The starting design is a 92-residue minibinder that lays its third strand alongside a strand of a YncE family protein from Bacillus.

Target sequence: MTPDGTKIYILNSSGGSVSVLNTAANTVSAVIPVGLYPYSAKPTPDGTRIFVTNLFSNFISVIDTATDTVTGTISSEMYPADIVFRP

Starting design: SMSKEEAIEYLEEELKEAEKSGSKGLALALKKVIEIVVYKKENGEEYELEYEKEGDNYSISLRSDFPSYLFFFDNEEDAKRLLEILKEVLFR

In silico complex, binder last:
């Protein structure tokens, strides 16, 4: 169990990245390259992933909250306004 | 609605309380909120606020064009306190 699990994910829309702040450092702990124009982020129910919608890319970036890295992408072309989870 | 100076004073008092109580996550969030509020008062930026509780994870989204923020907590009390503070300083 971590001492404090609070994190702030900052979506740098024009820069194509997500910056992470956490309580272990008073500075940015990670800068995560994603797609073009990240505009929306939603955590999964178990808190292990953050899905970042990239407005000008045809994919959703999947961030692992334990490592604060992109571990995958999901095609968003079929449903551009909604995040769709495939089995 | 609060002026910039009133909002900063309110937020700094809340930050002092969070630091005194050892609420490190809330303190981290409040330091960022001071920056957000200053930006909003100087530039008129508008935000959409969304709160979600999923199991033991609590998230607060502030979405706009410059930039958007996701505050991710594993402590409901701190998340709810931040939500109340955000409503006071950004939406009232």
């Amino acid at each position: 169990m971590t001492p404090d699990g609070t994190k702030i994910y900052i979506l740098n829309s024009s820069g194509g990245s997500v910056s992470v702040l956490n309580t272990a450092a008073n500075t940015v702990s990670a800068v995560i390259p994603v797609g073009l124009y990240p505009y929306s982020a939603k955590p999964t129910p178990d808190g292990t992933r953050i899905f970042v919608t990239n407005l000008f890319s045809n994919f959703i970036s999947v961030i692992d909250t334990a490592t604060d890295t992109v571990t995958g992408t999901i095609s968003s072309e079929m449903y551009p306004a909604d995040i769709v989870f495939r089995p | 609605s609060m002026s910039k100076e009133e909002a900063i004073e309110y937020l700094e008092e809340e930050l002092k309380e969070a630091e005194k109580s050892g609420s490190k996550g809330l303190a981290l969030a409040l330091k960022k909120v001071i920056e957000i509020v200053v930006y909003k008062k100087e530039n008129g930026e508008e935000y959409e606020l969304e709160y979600e509780k999923e199991g033991d994870n609590y998230s607060i989204s502030l979405r706009s064009d410059f930039p958007s923020y996701l505050f991710f907590f594993d402590n409901e009390e701190d998340a709810k306190r931040l939500l109340e503070i955000l409503k006071e300083v950004l939406f009232r």

The structures and binding effects described here are a model's presumably sensible estimates, and none has been measured.

The binder's S68, L70 and F72 pair backbone to backbone with the target's L11, Y9 and K7. To one side, the binder's second helix covers target I8, N22 and T23. To the other, its first two strands reach the stretch from target K42 to D46. Each round makes swaps in the template, the best design so far.

Round 1 tries A29→V/D74→Y, which is predicted to impair binding. In the helix, valine meets target I8 more fully than alanine, but the binder's L28 loses that same residue. Tyrosine at loop position 74 stays against target G5 and removes a like-charge pairing with target D4. That relief may be outweighed by the lost helix contact and by binder N57 giving up its hydrogen bond to target D46.

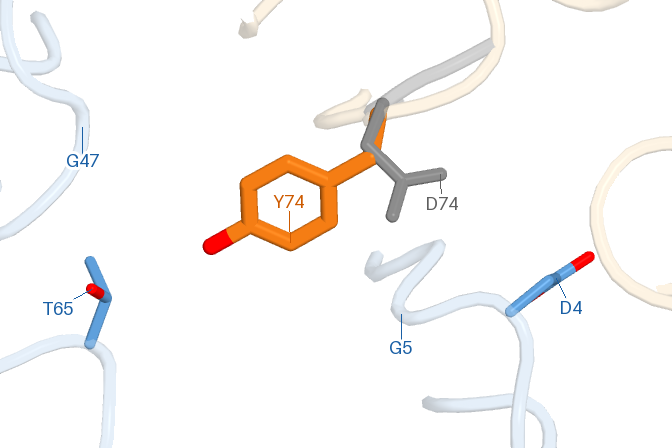
D74→Y near target D4, G5 and G47, with the old side chain gray, the new one orange and target residues blue. Each close-up shows one of several predicted models, with close polar atoms joined by dashes; a bond that most other predictions lack is treated as absent in the text.

With G25→K/L70→N, round 2 is expected to give a far weaker binder. The model cannot place it reliably, so only the old contacts offer clues. G25 in the helix bonds through its backbone to target D4, while L70 sits among target Y9, P43 and I50. Lysine may be too bulky for the first site, and asparagine too polar for the second.

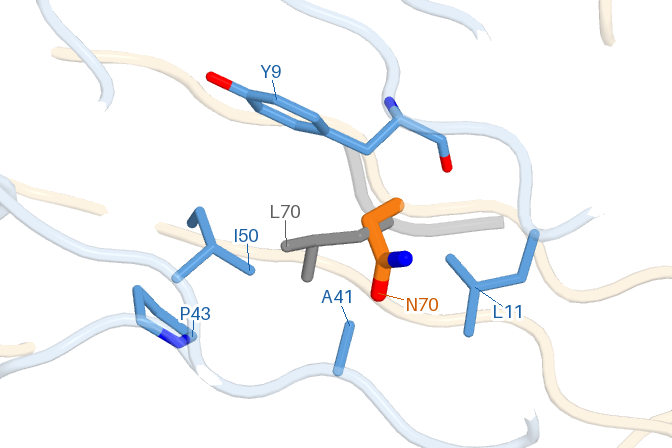
L70→N, overlaid on the earlier design's pose, with target Y9, L11, A41, P43 and I50.

Round 3 brings K32→Y/E52→K, and the variant is predicted to bind more weakly. Tyrosine shifts this helix position from target I8 to I10 and L21. On the first strand, E52 had formed a salt bridge with target K42, whereas lysine finds no lasting partner. The charge reversal is a plausible cause, although it is not tested alone.

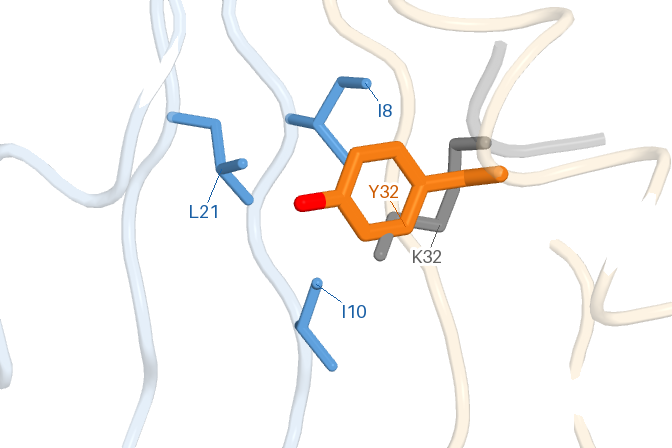
K32→Y beside target I8, I10 and L21.

In round 4, L28→H/N57→K is predicted to impair binding severely. Leucine had covered target I8, N22 and T23. Histidine bonds to the backbone of T23 and touches target N26, but leaves I8, probably a poor trade of nonpolar burial for a polar contact. Lysine on the second strand loses the bond to target D46 and only grazes G47.

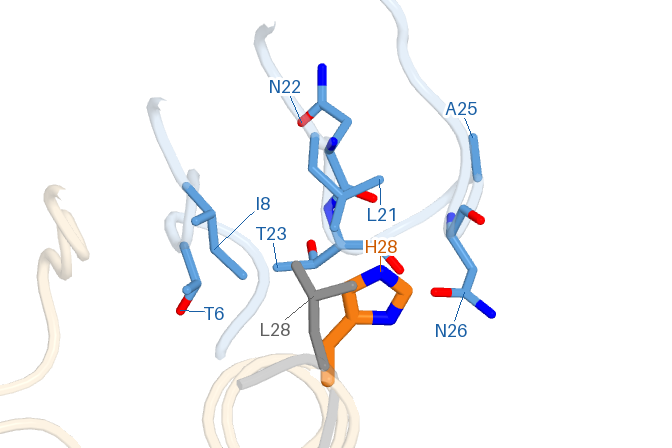
L28→H among target I8, L21, N22, T23 and N26.

The round 5 pair, K24→R/F71→G, is expected to make a much weaker binder, and no dependable placement emerges. Arginine keeps the charge of a helix residue that leaned on target T23. Glycine is the more drastic swap, removing the ring that covered target I8 and probably loosening the pairing strand.

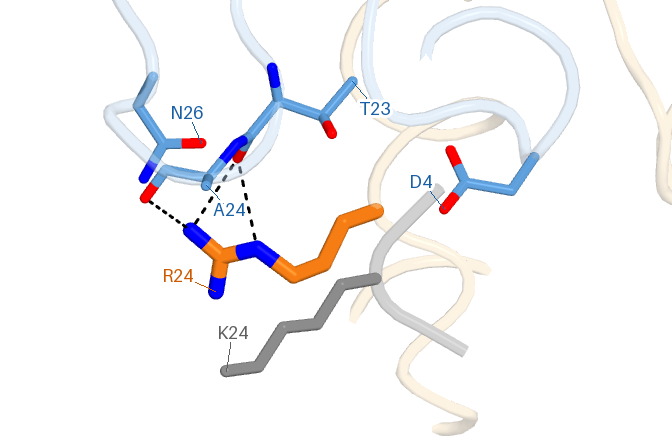
K24→R near target D4, T23, A24 and N26.

Round 6 tests K32→F/S59→D, a variant predicted to bind far more weakly. Phenylalanine extends its reach from target I8 to I10 and L21, and aspartate stays against target P43, while binder N57 loses its bond to D46. The contacts do not explain so large a drop. One possibility is that a charge fits badly against the nonpolar proline ring.

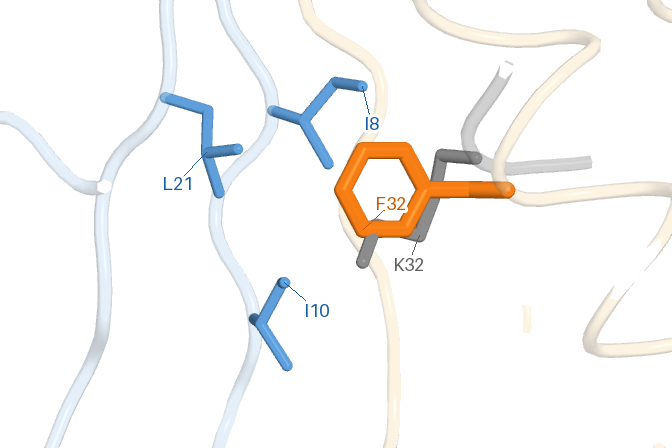
K32→F with target I8, I10 and L21.

Round 7 introduces S61→M/D65→M, which is predicted to improve binding. On the second strand, serine scarcely reached target A41, whereas methionine rests against both S40 and A41. In the following loop, aspartate only brushed target S13 and Y37, and the backbone of M65 now bonds to both. The binder's R63 also settles against target Y39. Long, flexible side chains seem to fill out this edge, more than offsetting the loss of binder N57's bond. Both swaps enter the template.

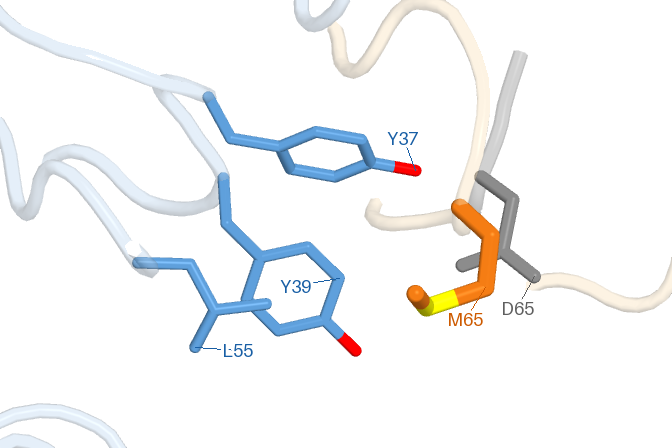
D65→M near target Y37, Y39 and L55.

For round 8, E54→Q/L70→V is expected to yield a weaker binder. Glutamine on the first strand keeps target P45 and adds P43. Valine preserves the backbone pairing with target Y9 but loses leucine's side-chain contacts with Y9, A41, P43 and I50. It appears too short for this hydrophobic pocket, even though the binder's F72 picks up I50.

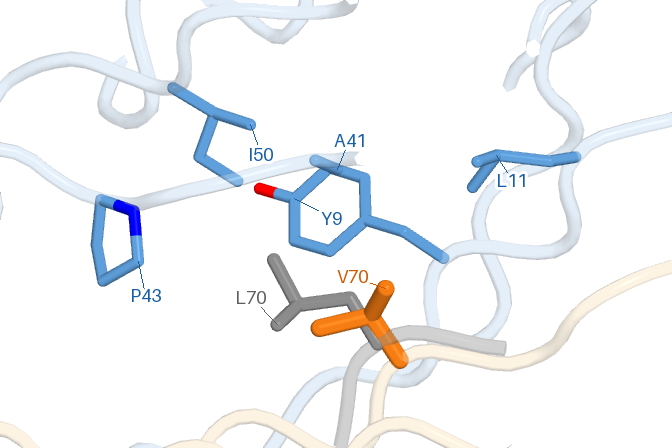
L70→V facing target Y9, L11, A41, P43 and I50.

Round 9, K32→L/D74→E, leaves predicted binding essentially unchanged. Leucine lies against target I8 and I10, which lysine only skims in this template, and glutamate keeps the contact with target G5. Meanwhile, binder D78 comes near the like-charged target D4, and binder F72 loses Y9. Small gains and losses may cancel, and neither swap is kept.

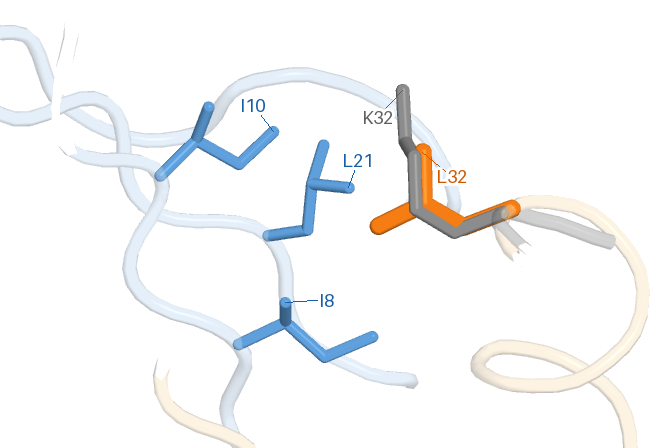
K32→L next to target I8, I10 and L21.

In round 10, the G25→A/L70→V variant is predicted to bind much more weakly. Valine again leaves the pocket, touching target L11 instead. Alanine presses against target G5 and T6, and the bond to D4 disappears. The binder's K24, E54 and S59 also lose contacts, suggesting that crowding at the helix and an underfilled pocket together shift the fit.

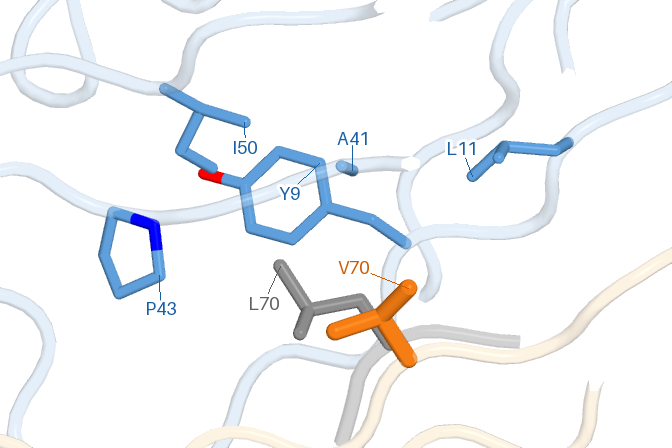
L70→V with target Y9, L11, A41, P43 and I50.

Round 11 makes the swaps F66→G/F72→I, and the result is expected to be a stronger binder. Phenylalanine in the loop hardly met target S13, but glycine bonds to it through the backbone, perhaps because glycine permits turns that other residues resist. Isoleucine, a natural strand former, keeps the pairing with target K7 and the contact with Y9 while giving up P43 and G47. Either swap could account for the gain, and both join the template.

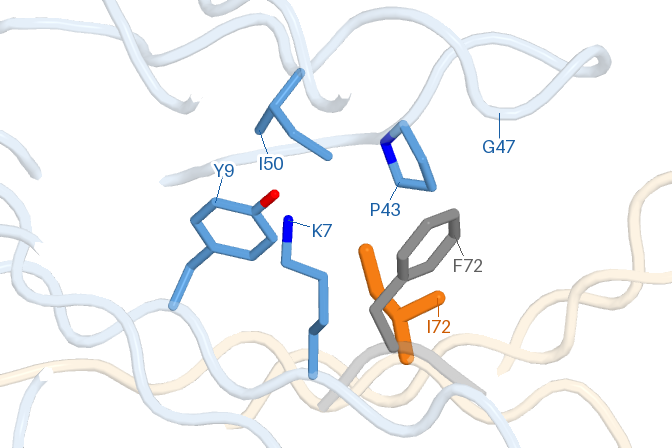
F72→I among target K7, Y9, P43, G47 and I50.

Round 12 tries L28→V/Y69→L, which is predicted to impair binding sharply. Valine touches target L21, T23 and N26 but misses I8 and N22, so nonpolar character without leucine's reach may be insufficient. On the pairing strand, leucine still meets target I10 as tyrosine did. Farther off, binder M65 loses its bond to target S13.

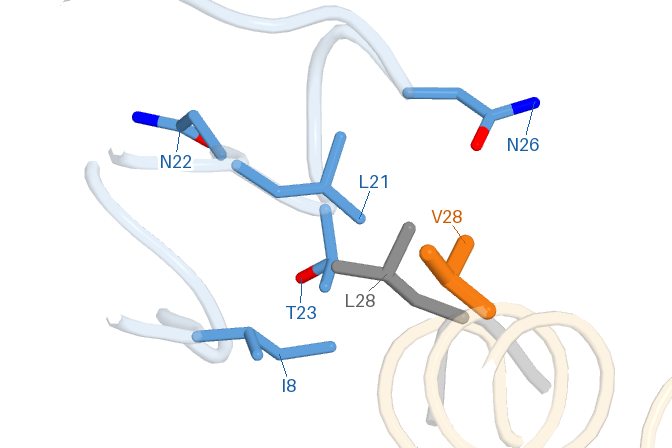
L28→V beside target I8, L21, N22, T23 and N26.

With S68→N/Y69→F in round 13, the design is predicted to bind more weakly. Asparagine retains serine's bonds to target L11 and Y39 and adds one to S13, while phenylalanine stays on target I10. However, binder M65 loses its bond to S13 and its close fit against Y37. The new hydrogen bond may come at the neighboring loop's expense.

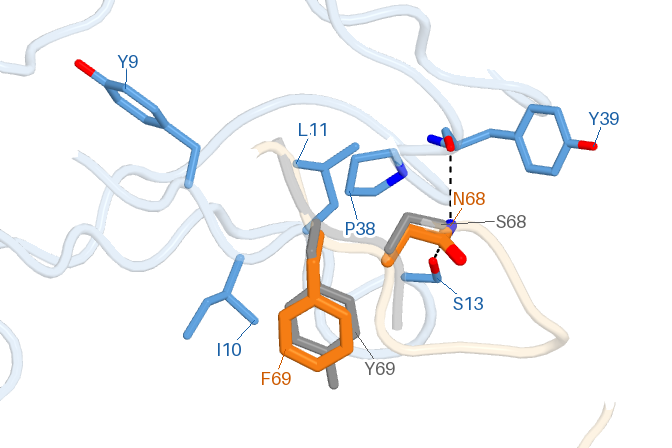
S68→N/Y69→F with target Y9, I10, L11, S13, P38 and Y39.

Round 14 combines G25→L/R63→I and is expected to produce a weaker binder. Leucine pushes against target T6, K7, I8 and T23, where glycine made little contact, and binder F73 loses T6, which suggests crowding. On the second strand, isoleucine keeps target Y39 but cannot supply arginine's hydrogen bond to S40.

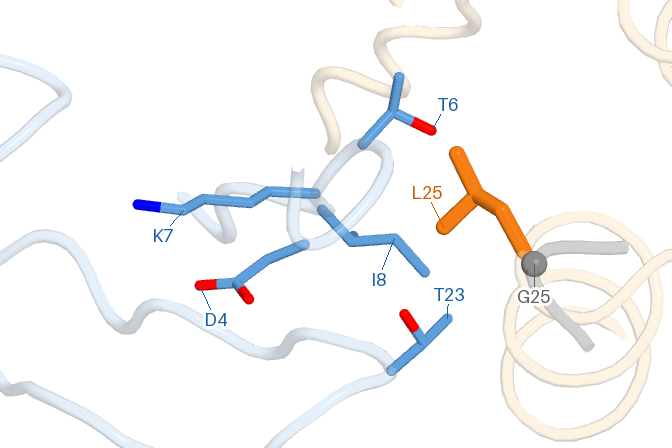
G25→L near target D4, T6, K7, I8 and T23.

In round 15, K32→E/F73→L is predicted to bind about as tightly as the template, which stays as it is. Glutamate, like lysine, only skims target I8, I10 and L21, so charge seems to matter little here. Leucine takes over the contact with target T6, where an aromatic ring appears unnecessary.

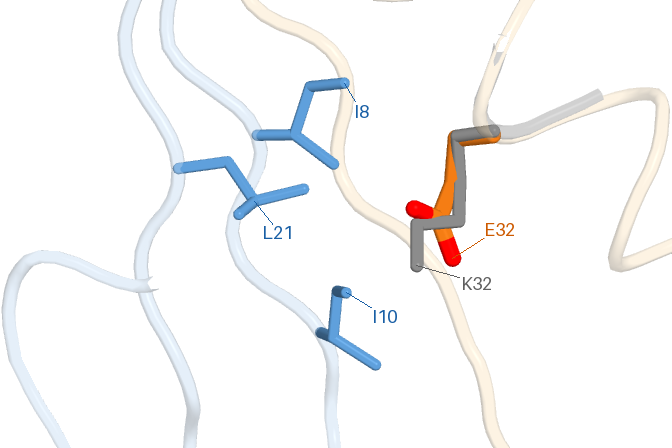
K32→E alongside target I8, I10 and L21.

Round 16 tests L26→A/L28→R, a pair predicted to impair binding greatly. Helix position 26 has no lasting target contact before or after, though alanine could affect the binder's own core. Arginine keeps only target T23, abandoning I8, L21 and N22, as might be expected of a charge on a largely nonpolar patch. The binder's I72 also loses its backbone pairing with target K7.

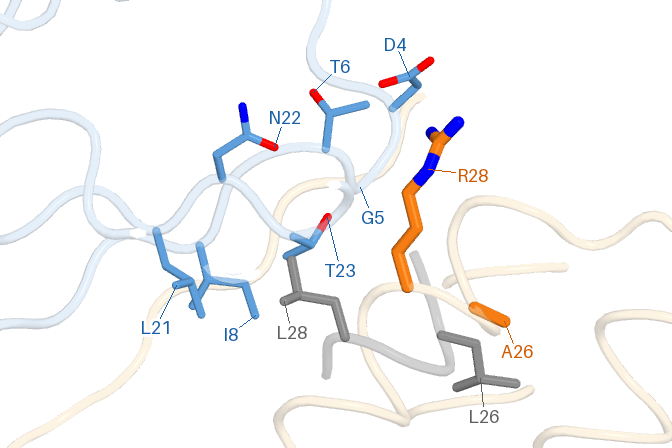
L26→A/L28→R with target T6, I8, L21, N22 and T23.

In round 17, M61→H/R63→F is expected to make a far weaker binder. Histidine bonds to the backbone of target A41 but loses methionine's snug fit over S40 and A41. Phenylalanine touches S40 without arginine's hydrogen bond or its contact with target Y39, and binder S59 leaves target P43. Rigid rings probably follow this surface less well than flexible chains do.

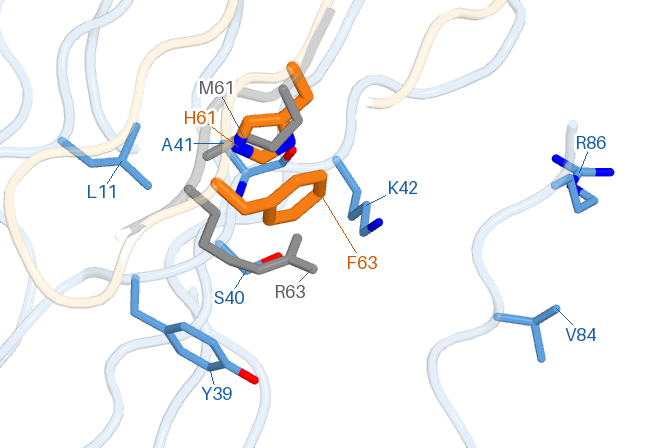
M61→H/R63→F near target Y39, S40, A41 and K42.

The best design overall is the template from round 11, carrying S61→M/D65→M/F66→G/F72→I. It is predicted to bind far more tightly than the starting design, and its interface is modelled with confidence.

Final design: SMSKEEAIEYLEEELKEAEKSGSKGLALALKKVIEIVVYKKENGEEYELEYEKEGDNYSIMLRSMGPSYLFIFDNEEDAKRLLEILKEVLFR

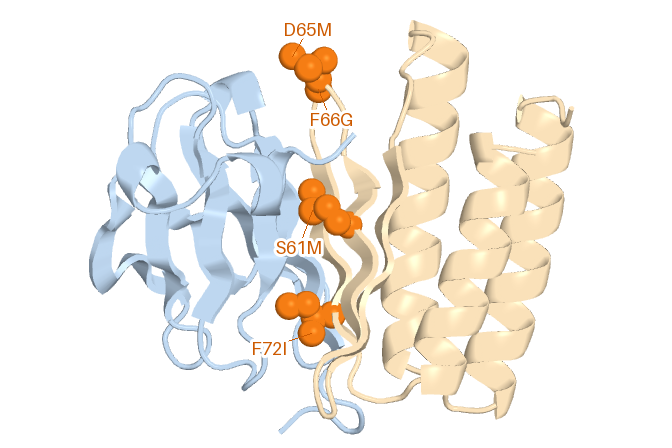
The whole final complex, with the target pale blue, the binder pale orange and side chains that differ from the start as orange spheres.

Because every swap came with a partner, preferences at single positions remain inferences. The predictions favor a binder strand that pairs with target K7, Y9 and L11, carrying a small serine at 68, leucine at 70 to fill the pocket of target Y9, A41, P43 and I50, and isoleucine at 72. On the strand's other face, Y69 and F71 cover target I10 and I8. The helix is best served by leucine at 28, spanning target I8 and L21 to T23, and by glycine at 25.

Along target Y37 to A41, the predictions favor long, flexible side chains in the binder's M61, R63 and M65, followed by a glycine at 66 whose backbone reaches target S13. An acidic residue at 52 complements target K42, while positions 32 and 73 appear more tolerant. The changes to avoid are added bulk at 25, shorter or polar residues at 28 and 70, glycine at 71, charge at 59, a positive charge at 52, and rings at 61 and 63.